# Fitting a minibinder to a CBS domain protein

A lone tryptophan sits on a helix of our target, a CBS domain-containing protein from Candidatus Thermoplasmatota. Beside it runs a hydrophobic strip, bordered by charged residues. A 94-residue minibinder lays its second and third helices along this surface.

Target sequence: MEKICIRDIMSENPVMINKKASVLDAVKEMKSEMVGSIIVVEDGKPIGILTESDILRKIVAEEKDAAKVAVEEVMSSPPITISPDANIEEAVKIMGKYKIRRLPVVENGKLIGMVTERDIMQVSPLIMDIIEEWAEINRQRLAYRKEKKFMSGKCEECGMLSQRLLNVDGRLLCESCAEIVG

Starting binder: SQMEREMQKILDDLQKNVADIMKESIRKGIPLDESMAMFEKEIKKFIKAQMKTVIKWQGKGEPNADKFYDEQMAALKEVLKEIKKFQDDWMANN

Backbone model:
Amino acid sequence: MEKICIRDIMSENPVMINKKASVLDAVKEMKSEMVGSIIVVEDGKPIGILTESDILRKIVAEEKDAAKVAVEEVMSSPPITISPDANIEEAVKIMGKYKIRRLPVVENGKLIGMVTERDIMQVSPLIMDIIEEWAEINRQRLAYRKEKKFMSGKCEECGMLSQRLLNVDGRLLCESCAEIVG
Amino acid sequence: SQMEREMQKILDDLQKNVADIMKESIRKGIPLDESMAMFEKEIKKFIKAQMKTVIKWQGKGEPNADKFYDEQMAALKEVLKEIKKFQDDWMANN
Repeated sequence: MEKICIRDIMSENPVMINKKASVLDAVKEMKSEMVGSIIVVEDGKPIGILTESDILRKIVAEEKDAAKVAVEEVMSSPPITISPDANIEEAVKIMGKYKIRRLPVVENGKLIGMVTERDIMQVSPLIMDIIEEWAEINRQRLAYRKEKKFMSGKCEECGMLSQRLLNVDGRLLCESCAEIVG
Repeated sequence: SQMEREMQKILDDLQKNVADIMKESIRKGIPLDESMAMFEKEIKKFIKAQMKTVIKWQGKGEPNADKFYDEQMAALKEVLKEIKKFQDDWMANN
């Protein structure tokens, strides 16, 4: 079965903010959209990501005024992204490697979507069950085809009827004759 | 709800298309491998459509999106049983 791509599960309305917006504007947007990070863009191009960790470490801990700091000054850059043509396993690997739960989806330099760990976790177990069940159906069919690969007829060496003629160098031989000749 | 109608239409399309493939396979004598490839295409299309639908409605705060998605995947498992029966019947007669 062909793998499910990120394009198939991504949200097509990613939450984003302009690089010149204040951190306070970003926090308000994150609150309104109930997200833990926001994608920073310039002319539709993702240039960074601002996380709650960034805000805590770089604004709150430093006692800065979030209204007076632009998101570009404190964002994580460059953003870790994924292609819409990637599969779910690739997304899980990236999320695990960088310890992130949200991945911007980028195609041709443009932000086109977002995929989250929650999205993947909700669909993956049920899809794995279906993939395995479909694989079992196919294994049964392939085993049937393998069995039918043997031909019925007369052995070209001994003349006896066989239901399991083997092709040995262009001759159809029963198993006994095939063993002797081969 | 609108979500339920969207998910049901995706299931209805799957069930219709699978049934049509079975009928055409019998009527036209389509080889089993070809029929199974057609079923696989329909299964993939169904999974992709349902995944997009559940993610969309979860993003809008729909409280039952997970439940209905699970019901759609359970229905797909029943379709797989029908396809397996079709394959078994074909192999028994050929």

The structures here are computed rather than measured, as is every verdict on binding. Each variant makes one or two replacements in the baseline, the best binder so far, and is compared with it.

## Along the tryptophan's helix

The first replacement is leucine 32 to phenylalanine, in the binder's second helix, where the leucine rests against the target's Arg141. When it is introduced, predicted binding holds steady. The ring meets the same arginine, so its bulk seems to add little, and leucine stays.

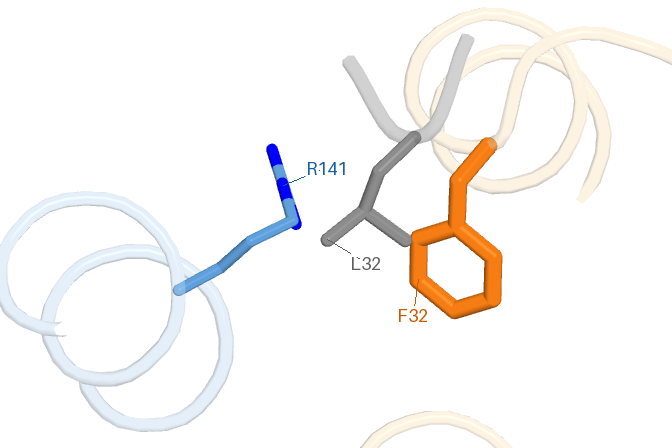
Leucine 32 to phenylalanine beside the target's Arg141, with the old side chain gray, the new one orange and the target blue. Dashes in these pictures mark polar contacts in a single prediction; the discussion ignores those that don't recur across predictions.

In the third helix, leucine 76 to phenylalanine comes with isoleucine 83 to valine. The originals touch the target's Ile130 and its tryptophan, Trp134, respectively. If we introduce both, the model shows steady binding. Each position keeps its partner, suggesting some freedom in side chain size. Neither replacement is carried forward.

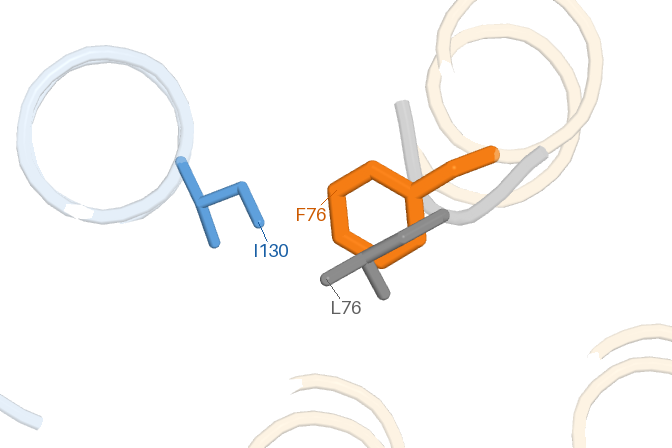
Leucine 76 to phenylalanine beside the target's Ile130.

## Around the target's Gln122

Next come lysine 52 to arginine and glutamine 58 to histidine. The lysine only grazes the target's Arg7, Asp8 and Glu12, while the glutamine hydrogen bonds to its Gln122. This variant is predicted to engage the target about as strongly as the baseline does. The new arginine forms a salt bridge with Glu12, and the histidine hydrogen bonds to the target's Arg118 instead of Gln122. Polar contacts compete with water, which may explain the even trade. The baseline stands.

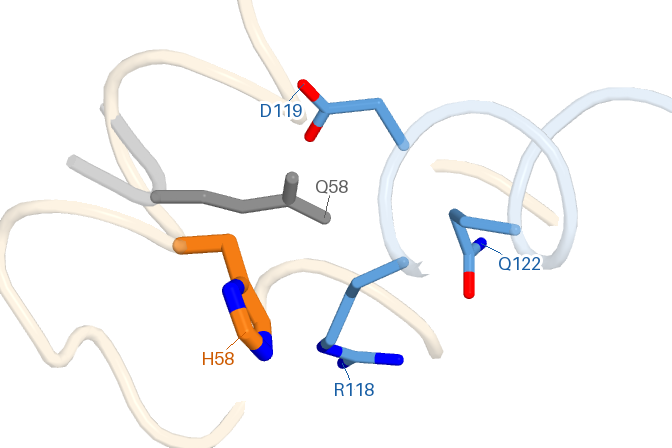
Glutamine 58 to histidine, with the target's Arg118, Asp119 and Gln122.

Valine 54 to phenylalanine alters a second-helix residue with no consistent target contact. According to the prediction, this variant binds better than the baseline. The ring lies against the target's Gln122 and Val123, probably spanning a gap that valine is too short to cross. This becomes the baseline.

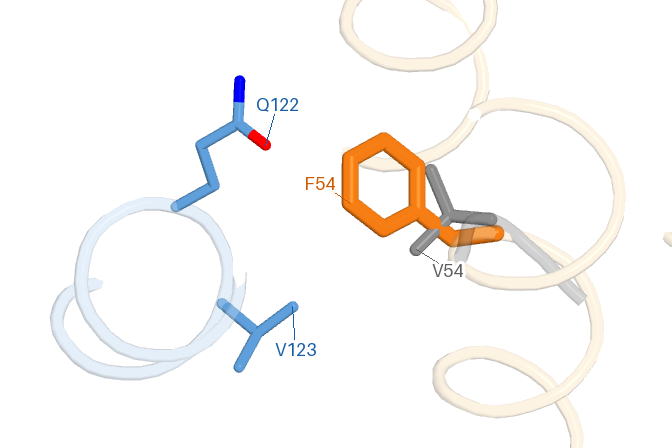
Valine 54 to phenylalanine, with the target's Gln122 and Val123.

## The hydrophobic strip and its rim

Isoleucine 83 to phenylalanine enlarges a residue lying against the target's Trp134. Following this replacement, the target is expected to be bound far worse. The model finds no reliable binding arrangement, leaving no contacts to inspect. Since valine is tolerated here, crowding is a plausible cause. Isoleucine stays.

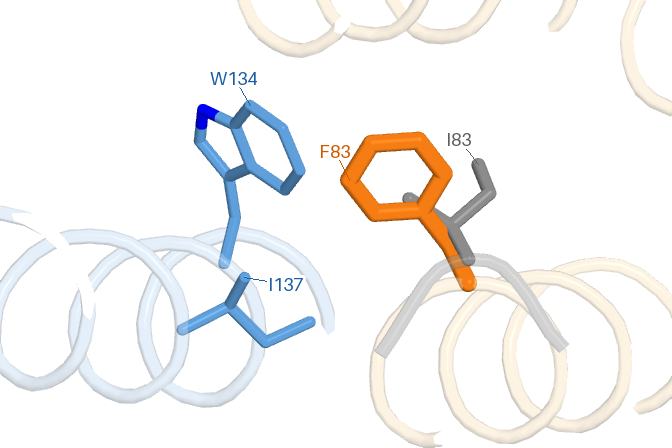
Isoleucine 83 to phenylalanine, with the target's Trp134 and Ile137.

Glutamine 58 to tyrosine and leucine 76 to valine change the residues that bond to the target's Gln122 and touch its Ile130. When both are introduced, predicted binding declines. The valine still reaches Ile130, while the tyrosine leans on the target's Arg118 without the hydrogen bond that glutamine and histidine each make. That loss or valine's thinner packing could be responsible, and both replacements are dropped.

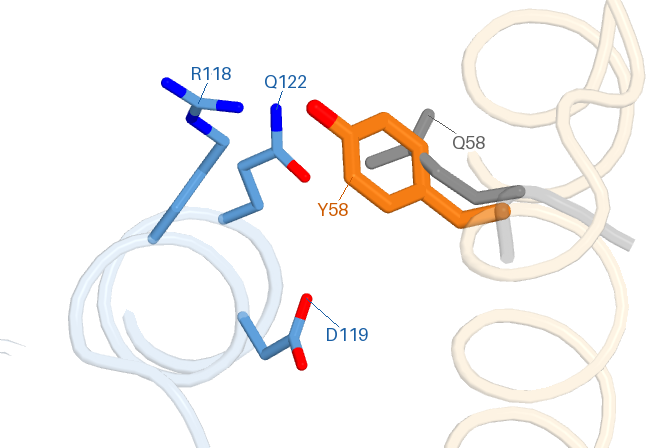
Glutamine 58 to tyrosine, with the target's Arg118, Asp119 and Gln122.

Lysine 77 to tyrosine replaces a residue that forms a salt bridge with the target's Asp129 and lies along its Ile130. If we introduce it, we see far looser binding in the prediction. No trustworthy placement emerges, so the cause is uncertain, though a rigid ring may fit poorly on this acidic rim. Lysine remains.

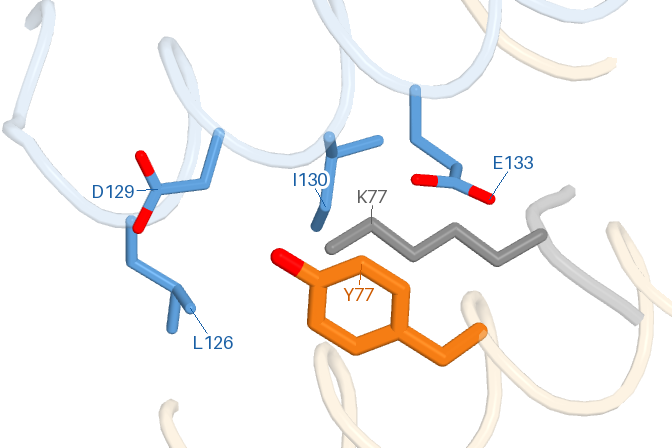
Lysine 77 to tyrosine, with the target's Leu126, Asp129, Ile130 and Glu133.

## Where the target's N-terminus meets the strip

Methionine 51 to threonine shortens a second-helix side chain that touches the target's Ile4, Asp8, Ile9, Val123 and Ile127. The variant is modelled as engaging the target more strongly than the baseline does. Threonine retains only Ile9 and Val123, but the binder's Ile47 and Met73 now reach the target's Ile130 and Ile127, respectively. A compact residue may let its neighbours settle closer. The replacement is carried forward.

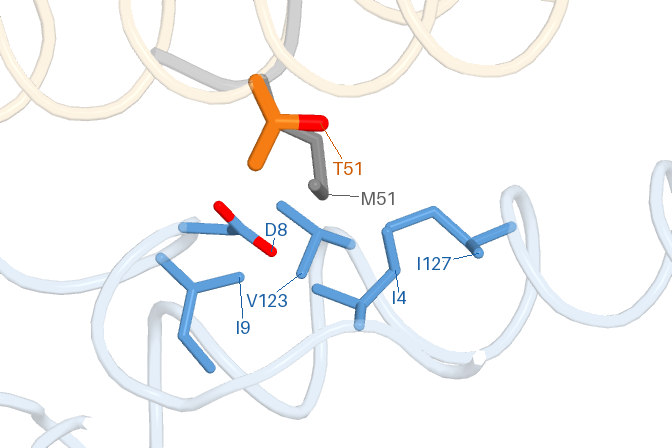
Methionine 51 to threonine, with the target's Ile4, Asp8, Ile9, Val123 and Ile127.

Lysine 44 to valine is paired with tyrosine 69 to leucine. The lysine contacts the target's Met1 and Glu2, and the tyrosine its Val123 and Leu126. The prediction has this variant binding better than the baseline. Valine keeps Met1, leucine keeps Leu126, and the binder's Gln58 gains a hydrogen bond to the target's Asp119. Smaller hydrophobic residues may seat more neatly, though neither can be credited alone. Both join the baseline.

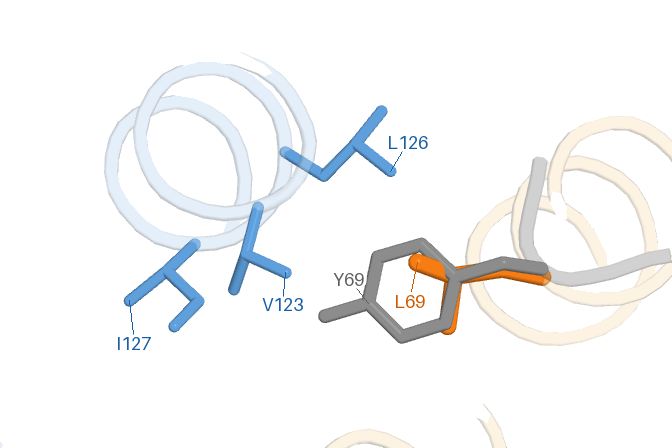
Tyrosine 69 to leucine, with the target's Val123, Leu126 and Ile127.

Next is lysine 52 to tyrosine. In this baseline, the lysine hydrogen bonds to the backbone of the target's Arg7, touches its Asp8 and forms a salt bridge with its Glu12. After the replacement, the target is expected to be bound less well. Tyrosine merely brushes Asp8 and Glu12. Since an earlier variant tolerates arginine here, this acidic patch probably prefers a positive charge, and lysine stays.

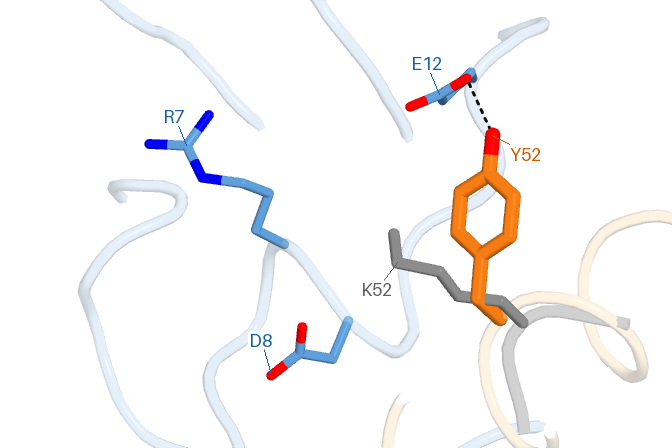
Lysine 52 to tyrosine, with the target's Arg7, Asp8 and Glu12.

Valine 44 to methionine lengthens a side chain resting on the target's Met1. When it is introduced, computed binding holds level. Methionine also reaches the target's Ile4, but the cost of ordering a flexible chain may offset that contact. Valine is retained.

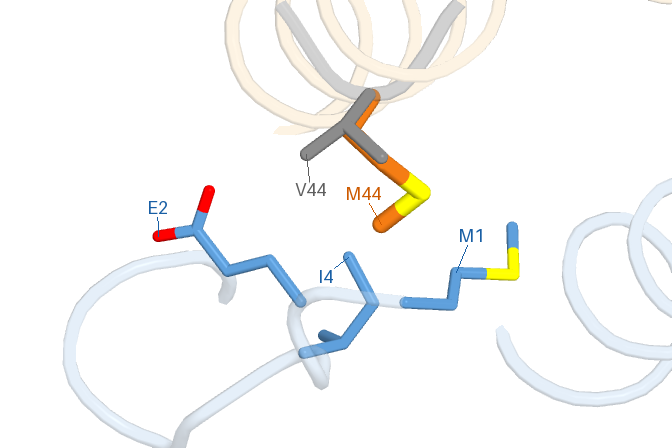
Valine 44 to methionine, with the target's Met1, Glu2 and Ile4.

## The binder's tail and polar edge

Asparagine 94 to serine changes the binder's terminal residue, which makes a backbone hydrogen bond to the target's Tyr144. If we introduce it, predicted binding stays much the same. Serine only skims the target's Tyr144 and Lys148, while the binder's Met91 takes up a backbone bond to Tyr144, perhaps compensating. The baseline is unchanged.

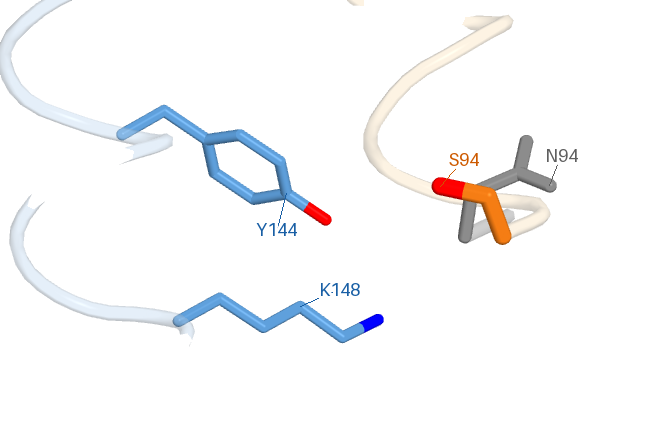
Asparagine 94 to serine, with the target's Tyr144 and Lys148.

Lysine 77 to glutamine comes with glutamine 87 to asparagine. The lysine pairs with the target's Asp129 and touches its Ile130, while Gln87 hydrogen bonds to the target's Arg141 and to the backbone of its Ile137. In the model, this variant engages the target about as strongly as the baseline does. The salt bridge and those hydrogen bonds disappear, leaving packing against Ile130 and Ile137. Tyrosine's penalty at 77 therefore likely reflects shape more than lost charge. Neither replacement is kept.

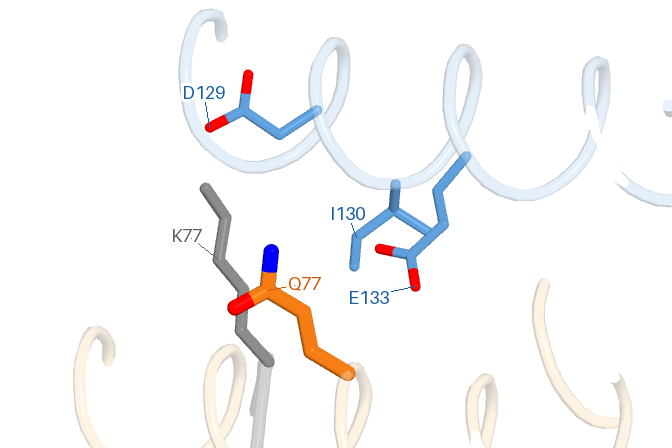
Lysine 77 to glutamine, with the target's Asp129, Ile130 and Glu133.

## The binder's branched side chains

Isoleucine 55 to tryptophan enlarges a residue nestled against the target's Ile9, Ser11 and Asp119. Following this replacement, the target is predicted to be bound far worse. Tryptophan keeps those partners, but the binder's Glu40 loses its hydrogen bond to the target's Trp134, and the binder's Val44 and Ile47 part from the target's Met1 and Ile130. The bulky ring may shift the whole second helix. Isoleucine stays.

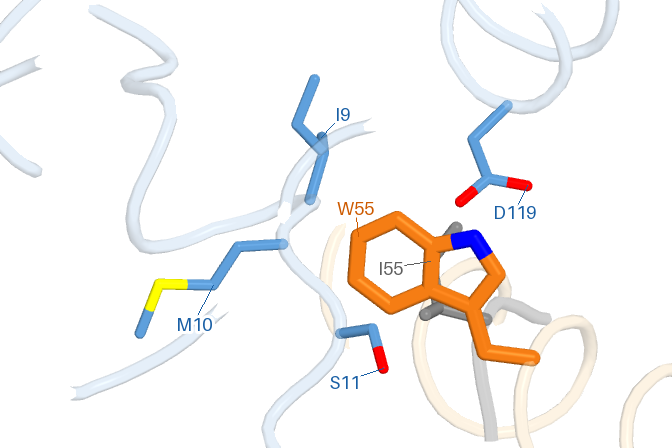
Isoleucine 55 to tryptophan, with the target's Ile9, Met10, Ser11 and Asp119.

Isoleucine 47 to valine is combined with leucine 80 to isoleucine. Ile47 touches the target's Ile127 and Ile130, and Leu80 its Ile130, Glu133 and Trp134. According to the prediction, the variant binds much as the baseline does. Val47 trades Ile130 for the target's Ile4, and Ile80 keeps only Ile130. The binder's Phe39 and Met73 may compensate by reaching Trp134 and Ile130. The baseline stands.

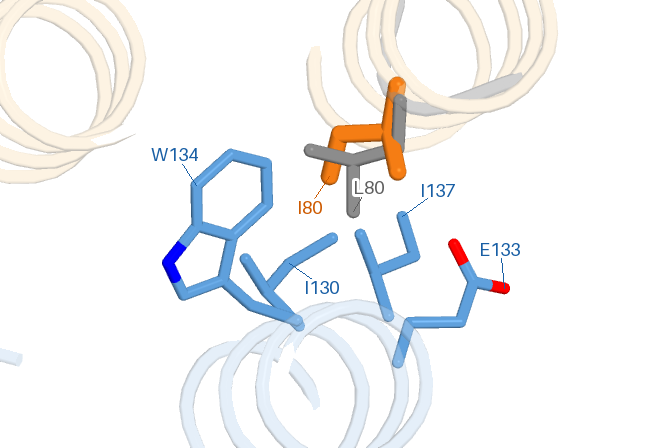
Leucine 80 to isoleucine, with the target's Ile130, Glu133, Trp134 and Ile137.

Isoleucine 83 to valine now appears alone, trimming a side chain that touches the target's Trp134. When it is introduced, modelled binding holds steady. Valine still touches the tryptophan, which seems sufficient even though the binder's Glu40 loses its hydrogen bond to that ring. Isoleucine is retained.

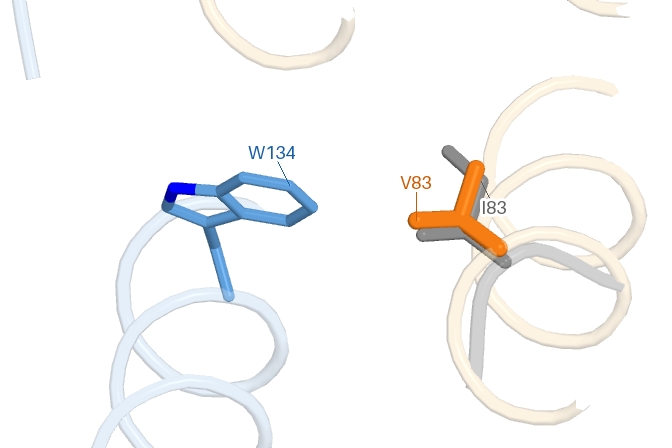
Isoleucine 83 to valine beside the target's Trp134.

## The interface as a whole

The best design carries valine 54 to phenylalanine, methionine 51 to threonine, lysine 44 to valine and tyrosine 69 to leucine. It is predicted to bind far better than the start, with a confidently modelled interface.

Final binder: SQMEREMQKILDDLQKNVADIMKESIRKGIPLDESMAMFEKEIVKFIKAQTKTFIKWQGKGEPNADKFLDEQMAALKEVLKEIKKFQDDWMANN

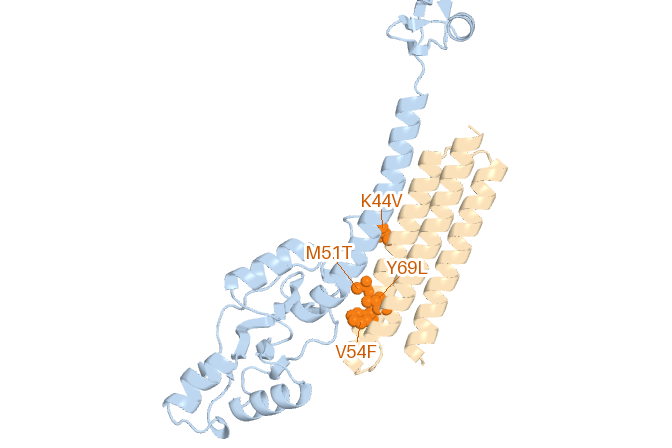
The final complex, with the target pale blue, the binder pale orange and the side chains that differ from the start as orange spheres.

The predictions favor a binder that covers the target's strip from Val123 to Trp134 with medium-sized hydrophobic residues, at binder positions 47, 69, 73, 76, 80 and 83. They favor an aromatic ring at 54 and a compact residue at 51, along with the pairing of valine at 44 and leucine at 69. At the edges, they prefer a positive charge at 52, facing the target's Asp8 and Glu12, and possibly a hydrogen-bonding residue at 58.

Above all, the predictions argue against large rings at 55, 77 and 83. Added bulk appears to pay where a side chain falls short of the target, and to be neutral or costly where contact is already made.